The target is an MD-2-related lipid-recognition domain-containing protein from Braconidae, a family of parasitoid wasps. The binder is a nanobody, a single antibody domain of 125 residues that makes most of its contacts through three loops, CDR1, CDR2 and CDR3. The structures are models, and words such as "ahead" and "behind" reflect computed interface scores, not measured binding.

Target sequence: MYRITLGLVLYLAVSANAAFQDCGSKVGSYNNVTVTNCDPDASICTLTRGKDVSININFELDKDIKKVNSVVHGIILGIPLSFPIAHPNACEASGLKCPMTKDGGPYEYKASLHVETFFPKLKVDVKWELKDENDSNIVCVLVPAELK
Starting nanobody: QVQLVESGGGSVQAGGSLRLSCAASGKTFSDYAFGWFRQAPGKEREGVAALFPVIGLTYYADSVKGRFTVSLDNAKNTVYLQMNSLKPEDTALYYCAAATRRSIFFLSRDYYDYWGQGTQVTVSA

The two are predicted to dock like this:
Amino acid sequence: MYRITLGLVLYLAVSANAAFQDCGSKVGSYNNVTVTNCDPDASICTLTRGKDVSININFELDKDIKKVNSVVHGIILGIPLSFPIAHPNACEASGLKCPMTKDGGPYEYKASLHVETFFPKLKVDVKWELKDENDSNIVCVLVPAELK
Amino acid sequence: QVQLVESGGGSVQAGGSLRLSCAASGKTFSDYAFGWFRQAPGKEREGVAALFPVIGLTYYADSVKGRFTVSLDNAKNTVYLQMNSLKPEDTALYYCAAATRRSIFFLSRDYYDYWGQGTQVTVSA
Repeated sequence: MYRITLGLVLYLAVSANAAFQDCGSKVGSYNNVTVTNCDPDASICTLTRGKDVSININFELDKDIKKVNSVVHGIILGIPLSFPIAHPNACEASGLKCPMTKDGGPYEYKASLHVETFFPKLKVDVKWELKDENDSNIVCVLVPAELK
Repeated sequence: QVQLVESGGGSVQAGGSLRLSCAASGKTFSDYAFGWFRQAPGKEREGVAALFPVIGLTYYADSVKGRFTVSLDNAKNTVYLQMNSLKPEDTALYYCAAATRRSIFFLSRDYYDYWGQGTQVTVSA
């Protein structure tokens, strides 16, 4: 049983050095996440404007899934800002062959995005969600980042 | 549907100041993200500042940071751009823009759905 209070979570988060956090995975779970030029033990990833960044997510399913869509937000000051991506249909663009079965894993999701030169230079928590056909989270990964 | 009207443009010598106004009509002011853009002759339109009233976020392009300040007056539904220490390269047609979406693309002109007609700022050497 994992209990989180606001004060305790803040205290533990300050003392922990894990970069990537689960933000609401429901009908699946991720085993591994890699981000271009980002040490998974770093407290923050650097996203360089004008360059591409890739994310790989290895994951398992708790049920059969017909479709997978990627939804990305940049969280600034606790407020989610949409981060539109060019190819959100992961069945077409991200290396997933849909439909997928509960026991057919492990699965590997791959995506790249261009960090636009007009993006703001600030700290952002990147929330990366893979959603099923019912708009439920398969996995949710939170990546603390700084746009430079 | 929102209508935006800029005012306050004009001519000034380098080192001077101007304050642009963007009067917004329509829906609740706090529901919008606002951006200031400028376009010099022969150049692409570029974002210079943004304001998200609901979250209190302001952002400035590097070329204007420290010289320009964006602010709002909720009672008047008006966004301001205070421009200090103006340089000849600040000469441009300045636009106010608004969007109902909240996106990381807020310095891209393609993100904004509503635009004013623009107000000219001319800075002489």

Residues are numbered sequentially along each chain. In its modelled pose, the starting design lay across a largely greasy patch of the target: strand residues Ile79, Leu81 and Leu122, and loop residues Phe83, Pro84, Phe118, Phe119 and Pro120. CDR3 did most of the work. Its Arg102 and Ile104 both formed backbone-to-backbone hydrogen bonds with the target's Ser82, while Ile104, Phe105, Phe106 and Leu107 covered the hydrophobic surface around it. From CDR2, Ile55 touched target Ile79, and Tyr59 sat against Pro120 and Leu122. Just outside that loop, Asp62 formed a salt bridge with target Lys121. This was the first incumbent, the design each new candidate had to beat.

The first candidate combined Phe52Leu in CDR2 with Phe105Ile and Leu107Ser in CDR3. It came out far behind in the prediction, and the incumbent stayed. Phe52 had only grazed target Leu81, but Phe105 had rested on Phe83, Pro84, Phe118 and Phe119, and Leu107 on Phe118. The model found no reliable placement for any of the three replacements. A likely reason is that the trio removed two aromatic rings and put a small polar side chain where a greasy one had been, though the edits can't be judged separately.

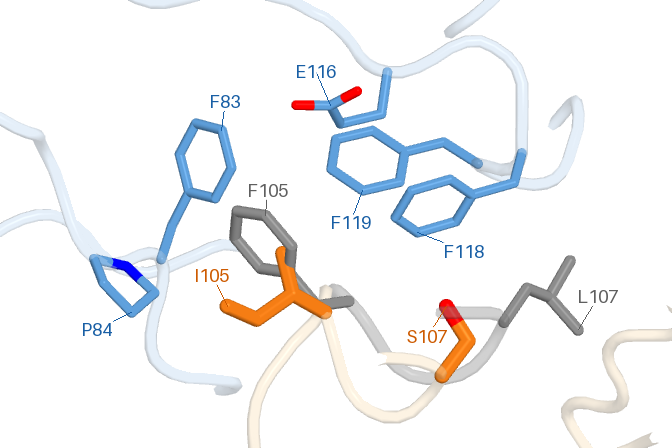
Phe105Ile and Leu107Ser near target residues Phe83, Pro84, Glu116, Phe118 and Phe119, with the old side chains in gray, the new ones in orange and the target's residues in blue. Throughout, dashed lines are the polar contacts of just the one model drawn; a bond that most other predictions lack is treated as absent in the text.

Next came three CDR3 edits, Arg102Tyr, Ile104Met and Arg109Lys. The modelled interface improved, and this candidate became the incumbent. Arg102 had touched Leu81; Tyr102 reached both Ile79 and Leu81 and kept the backbone bonds to Ser82. Met104 also kept its backbone bond, and its side chain now lay along Gly74, Ile76, Leu81, Phe83 and Pro120. Residue 109 had no steady contact before or after. Trading a charged side chain for an aromatic one probably suited this greasy surface, but the gain belongs to the set.

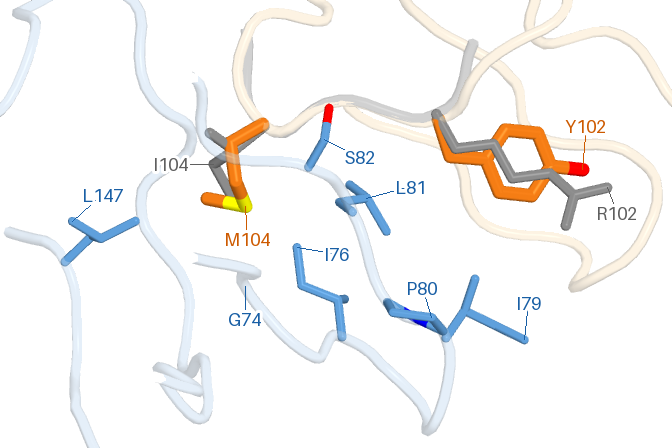
Arg102Tyr and Ile104Met beside target residues Gly74, Ile76, Ile79, Pro80, Leu81, Ser82 and Leu147.

Phe52Val in CDR2 and Ser108Val in CDR3 were then tried together. This pair came out ahead in the prediction and was carried forward. The contacts don't readily say why. Phe52 gave up its touch on Leu81, Ser108 gave up Phe118, and neither valine made a steady contact of its own. Elsewhere, Val54 gained Ile79 and Ile55 gained Ile76 and Leu81, while Tyr59's hydrogen bond and Asp62's salt bridge, both to Lys121, disappeared. Perhaps the smaller residue at 52 let CDR2 settle closer, but that is only a guess.

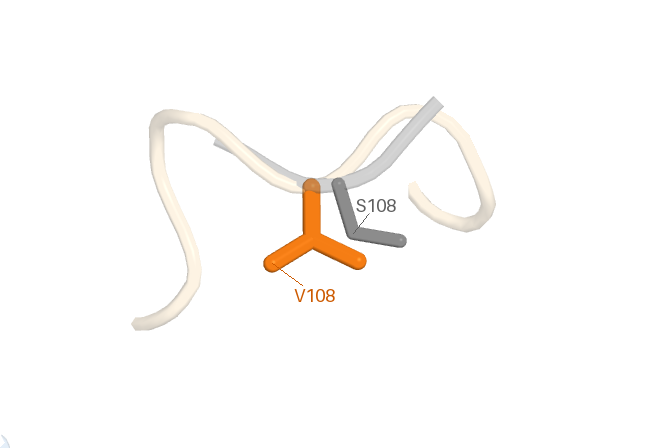
Ser108Val, with the old binder laid onto the new pose and no target residue close enough to be drawn.

Another candidate carried Leu57Tyr in CDR2 plus Phe105Asp and Tyr111Ile in CDR3. The modelled interface deteriorated badly, so the incumbent held. Tyr57 did gain a contact with Pro120, which Leu57 had only brushed. Against that, Asp105 kept just Pro84 of the four target residues Phe105 had covered, and Ile111 lost Tyr111's contact with Pro84. A negative charge among phenylalanines is a plausible culprit, although the other two edits may have contributed.

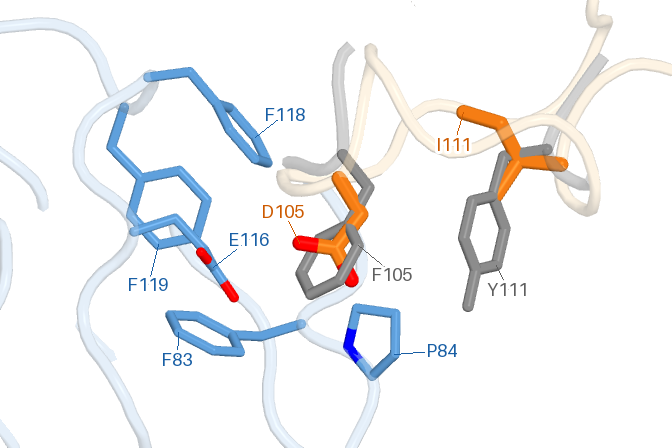
Phe105Asp and Tyr111Ile near target residues Phe83, Pro84, Glu116, Phe118 and Phe119.

The following candidate made three CDR3 edits: Tyr102Phe, Met104Leu and Tyr111Ser. It fell behind in the prediction, and the incumbent remained. On paper little had changed. Phe102 still touched Ile79 and Leu81, Leu104 still touched Leu81, Phe83 and Phe119, and both kept their backbone bonds to Ser82. Only Ser111 lost a partner, Pro84. The contact list therefore doesn't settle which edit did the harm.

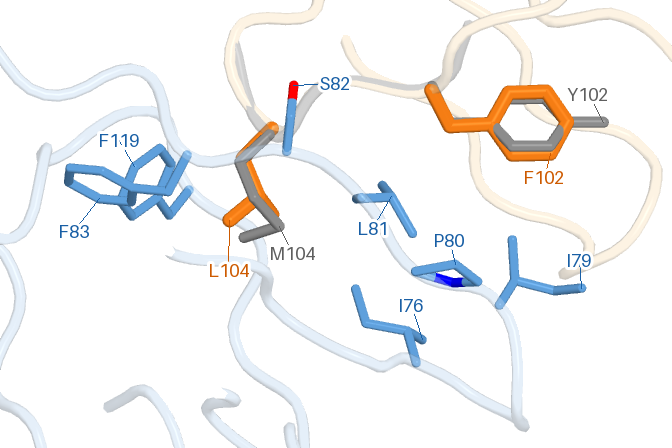
Tyr102Phe and Met104Leu over target residues Ile76, Ile79, Pro80, Leu81, Ser82, Phe83 and Phe119.

Phe29Leu in CDR1 was paired with Tyr102Leu in CDR3. The result was about level with the incumbent, which was kept. Residue 29 had no steady contact in either version. Leu102 dropped Ile79 but held on to Leu81 and to the backbone bonds with Ser82, so a medium-sized greasy side chain seemed tolerable here, at least alongside the CDR1 edit.

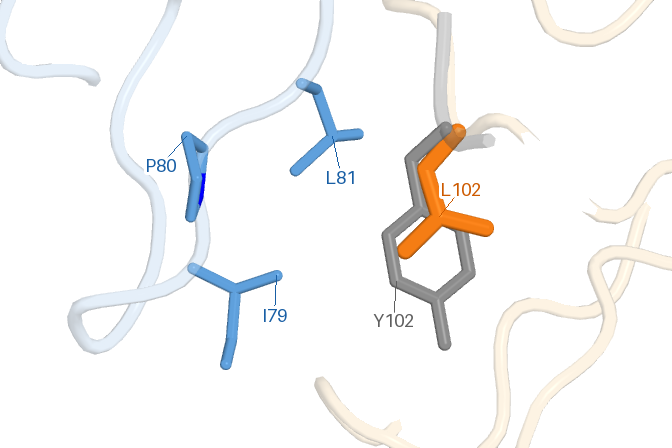
Tyr102Leu near target residues Ile79, Pro80 and Leu81.

A single edit, Met104Ile, put the starting design's residue back at that position. The modelled interface deteriorated sharply, and the incumbent stayed in place. Met104 had touched Leu81, Phe83 and Phe119; Ile104 exchanged Leu81 for Pro120 and kept the backbone bond to Ser82. Ile55 also lost its contact with Leu81. With nothing else edited, the drop can be assigned to this position. Methionine's longer, more flexible side chain may fit better than a branched one, though the modest change in contacts doesn't account for so large a fall.

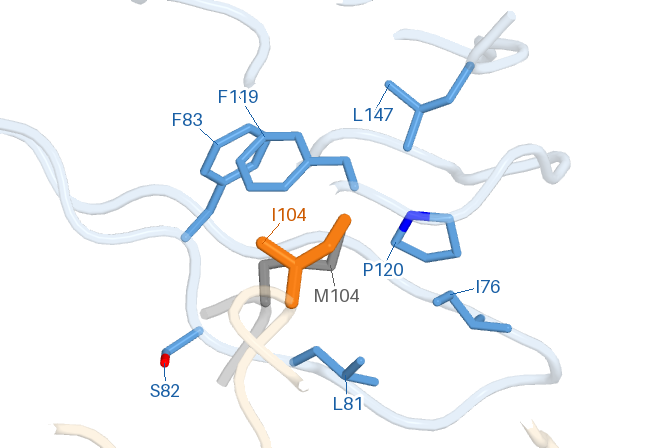
Met104Ile among target residues Ile76, Leu81, Ser82, Phe83, Phe119, Pro120 and Leu147.

Ile55Gly in CDR2 was tried with Ser103Ala and Tyr111Phe in CDR3. Far behind in the prediction, this candidate was set aside. Ile55 had been in touch with Ile76, Leu77, Ile79 and Leu81, and Gly55 merely grazed Ile79. Phe111 lost Pro84, while Ala103 changed little. Losing the whole side chain at 55 looks like the heaviest cost, but the edits were not tested apart.

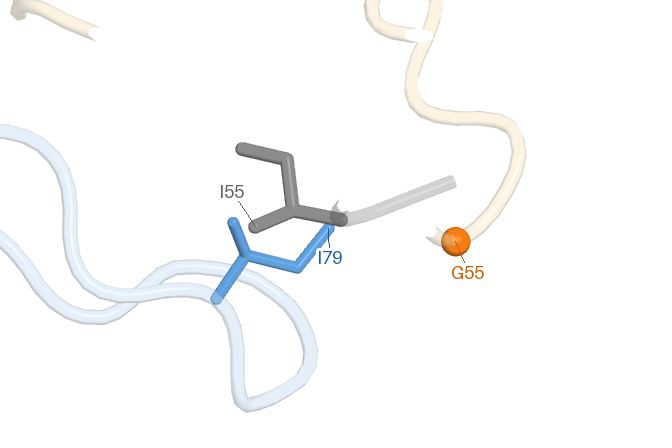
Ile55Gly near target residue Ile79, with the old binder laid onto the new pose.

The next trio was Ile55Tyr in CDR2 with Tyr102Trp and Phe105Leu in CDR3. It too landed far behind, leaving the incumbent unchanged. All three positions had been in steady contact with the target, and the model couldn't place any of the new side chains dependably. Swapping a compact residue for a bulky one at 55 while shrinking 105 may have upset the fit, but without a trustworthy pose that stays speculative.

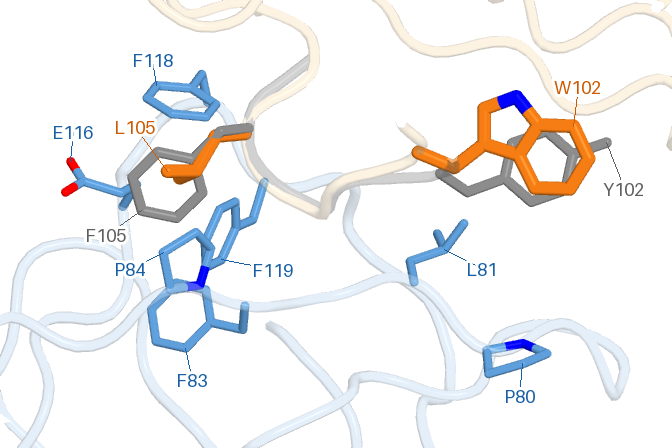
Tyr102Trp and Phe105Leu around target residues Pro80, Leu81, Phe83, Pro84, Glu116, Phe118 and Phe119.

Val54Ile, in CDR2, was tested alone. It made no real difference to the prediction, and the incumbent was retained. Valine and isoleucine both rested on target Ile79. They are similar greasy side chains, which fits the level result.

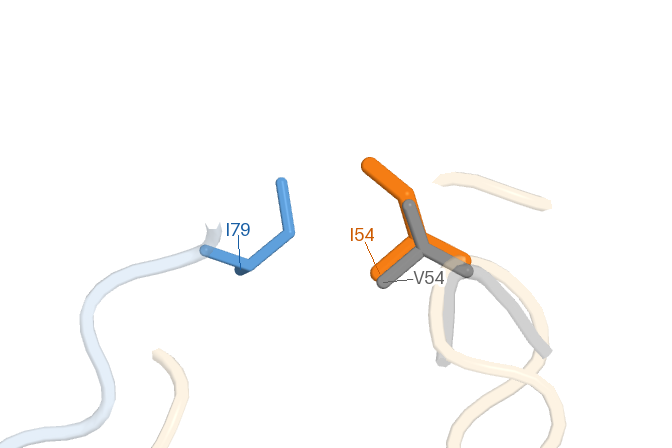
Val54Ile against target residue Ile79.

Val54Ile then returned with two CDR3 edits, Arg101Glu and Phe106Leu. This time the modelled interface improved, and all three edits were carried forward. Ile54 again touched Ile79. Residue 101 had no steady contact before or after, and Leu106 gave up Pro120 and only skimmed Leu81, where Phe106 had been in firm contact with both. Since Val54Ile alone had been neutral, the gain probably depended on Arg101Glu, Phe106Leu or the combination. The contacts don't reveal which.

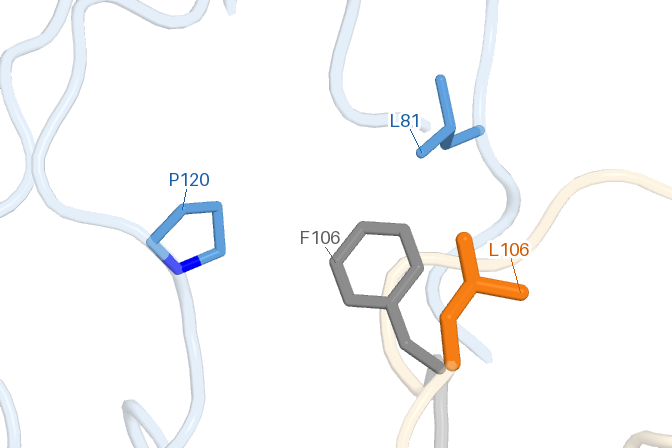
Phe106Leu near target residues Leu81 and Pro120.

Ile54Phe in CDR2 joined Tyr102Leu and Ser103Glu in CDR3. The candidate came out far behind, and the incumbent stood. No dependable pose emerged for the new residues, so there are no contacts to compare. Tyr102Leu had been tolerated earlier in a slightly different background, which shifts suspicion towards the bulkier ring at 54, the new negative charge at 103, or the combination.

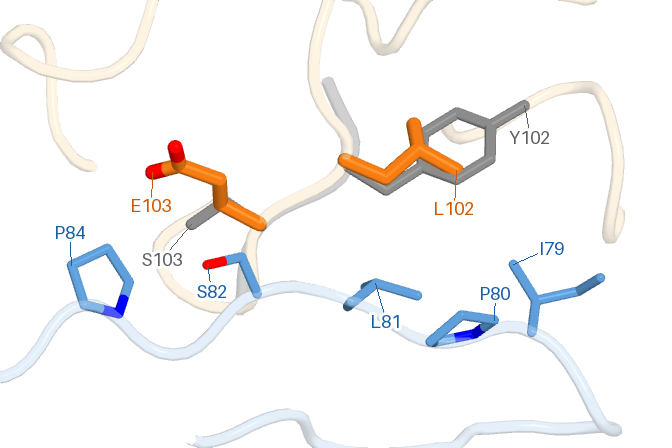
Tyr102Leu and Ser103Glu near target residues Ile79, Pro80, Leu81, Ser82 and Pro84.

Tyr59Trp, at the end of CDR2, was another single edit. It came out ahead in the prediction and became the incumbent. Tyr59 had touched only Pro120, whereas Trp59 spread over Leu81, Phe118 and Pro120. Leu57 also picked up Leu122, and Ser103's side chain gained a hydrogen bond to the backbone of Ser82. The larger aromatic surface probably helped, and here no other edit shares the credit.

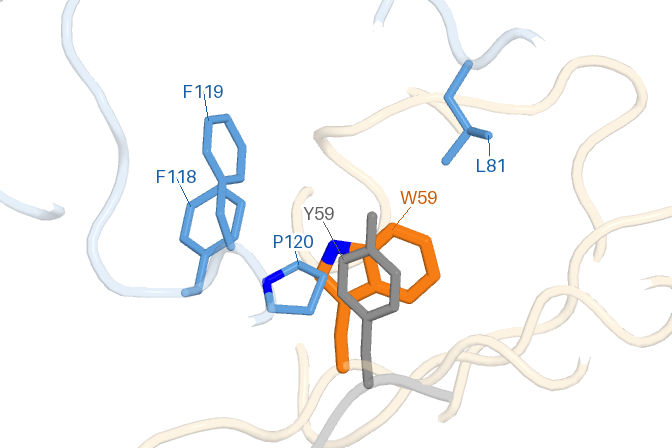
Tyr59Trp over target residues Leu81, Phe118, Phe119 and Pro120.

Tyr111Asn, late in CDR3, was also tried alone. The prediction barely moved, and the incumbent was kept. Tyr111 had rested on Pro84, which Asn111 only grazed. That contact, at the edge of the interface, seems to have been worth little.

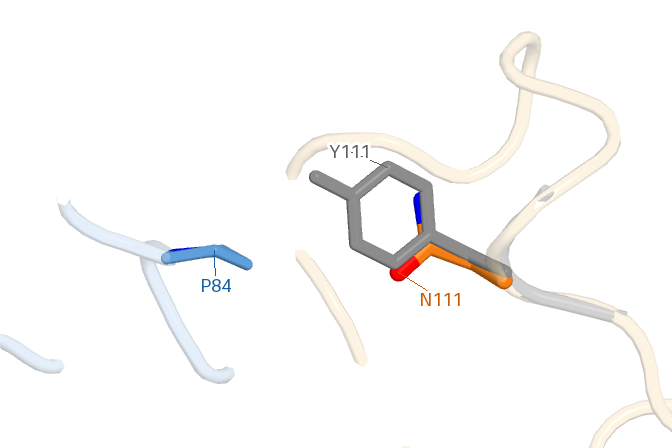
Tyr111Asn near target residue Pro84.

Three CDR3 edits followed: Thr100Ser, Tyr102Gly and Met104Leu. The modelled interface deteriorated markedly, and the incumbent was unchanged. Gly102 kept the backbone bonds to Ser82 but lost Ile79 and Leu81, and Leu104 lost Ile76. Residue 100 made no steady contact either way. Backbone bonds alone apparently couldn't make up for the missing greasy surface.

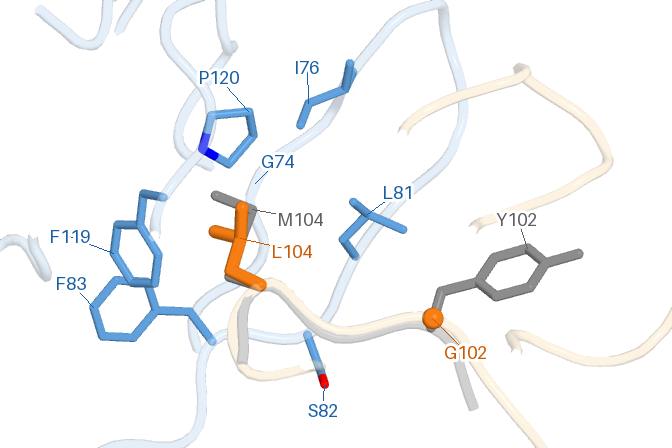
Tyr102Gly and Met104Leu among target residues Gly74, Ile76, Leu81, Ser82, Phe83, Phe119 and Pro120.

The last candidate combined Tyr102Asn, Met104Trp and Phe105Leu, all in CDR3. It fell behind, so the incumbent survived. Trp104 gained a great deal: a side-chain hydrogen bond to the backbone of Gly74 and new contacts with Gly74, Pro120, Leu122, Val124 and Leu147. But Asn102 lost Ile79 and Leu81, and Leu105 kept only Pro84 and Phe119. The extra reach at 104 evidently didn't offset the rest of the package.

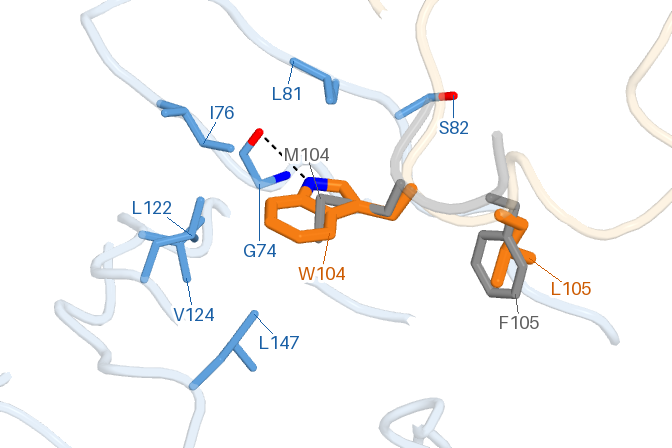
Met104Trp and Phe105Leu around target residues Gly74, Ile76, Leu81, Ser82, Leu122, Val124 and Leu147.

The overall best was therefore the Tyr59Trp candidate, with every edit carried forward before it. Its predicted interface ranked far ahead of the starting design's, and its modelled pose was confident.

Best design: QVQLVESGGGSVQAGGSLRLSCAASGKTFSDYAFGWFRQAPGKEREGVAALVPIIGLTWYADSVKGRFTVSLDNAKNTVYLQMNSLKPEDTALYYCAAATEYSMFLLVKDYYDYWGQGTQVTVSA

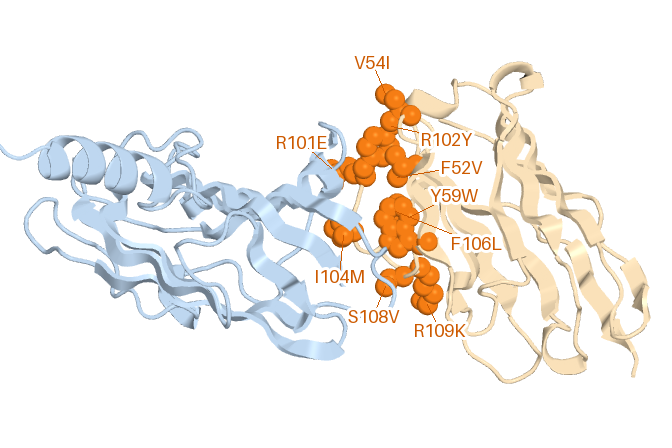
The whole complex, with the target in pale blue, the binder in pale orange and the side chains that differ from the start as orange spheres.

What the predictions favor on this target is a continuous greasy surface, held in register by backbone hydrogen bonds from positions 102 and 104 to the target's Ser82. Position 104 gives the clearest lesson: methionine did best, and isoleucine alone cost a great deal. Leucine and tryptophan appeared only in losing sets, so the case against them is weaker. At 59, a broad aromatic is favored, with tryptophan ahead of tyrosine. Position 105 appears to want phenylalanine, because every set that replaced it with isoleucine, leucine or aspartate lost ground, though never in isolation. Position 55 likewise seems to need a mid-sized greasy residue, as the sets with glycine or tyrosine there fell far behind.

Position 102 is more forgiving. Tyrosine served well and leucine held level in one pairing, while glycine and asparagine, which gave up the greasy contacts, appeared only in losing sets. Valine and isoleucine were interchangeable at 54, and 111 tolerated asparagine. The things to avoid are charge or lost bulk at the greasy center, and trust in contact counts alone: some candidates gained contacts and fell behind, while others lost them and came out ahead.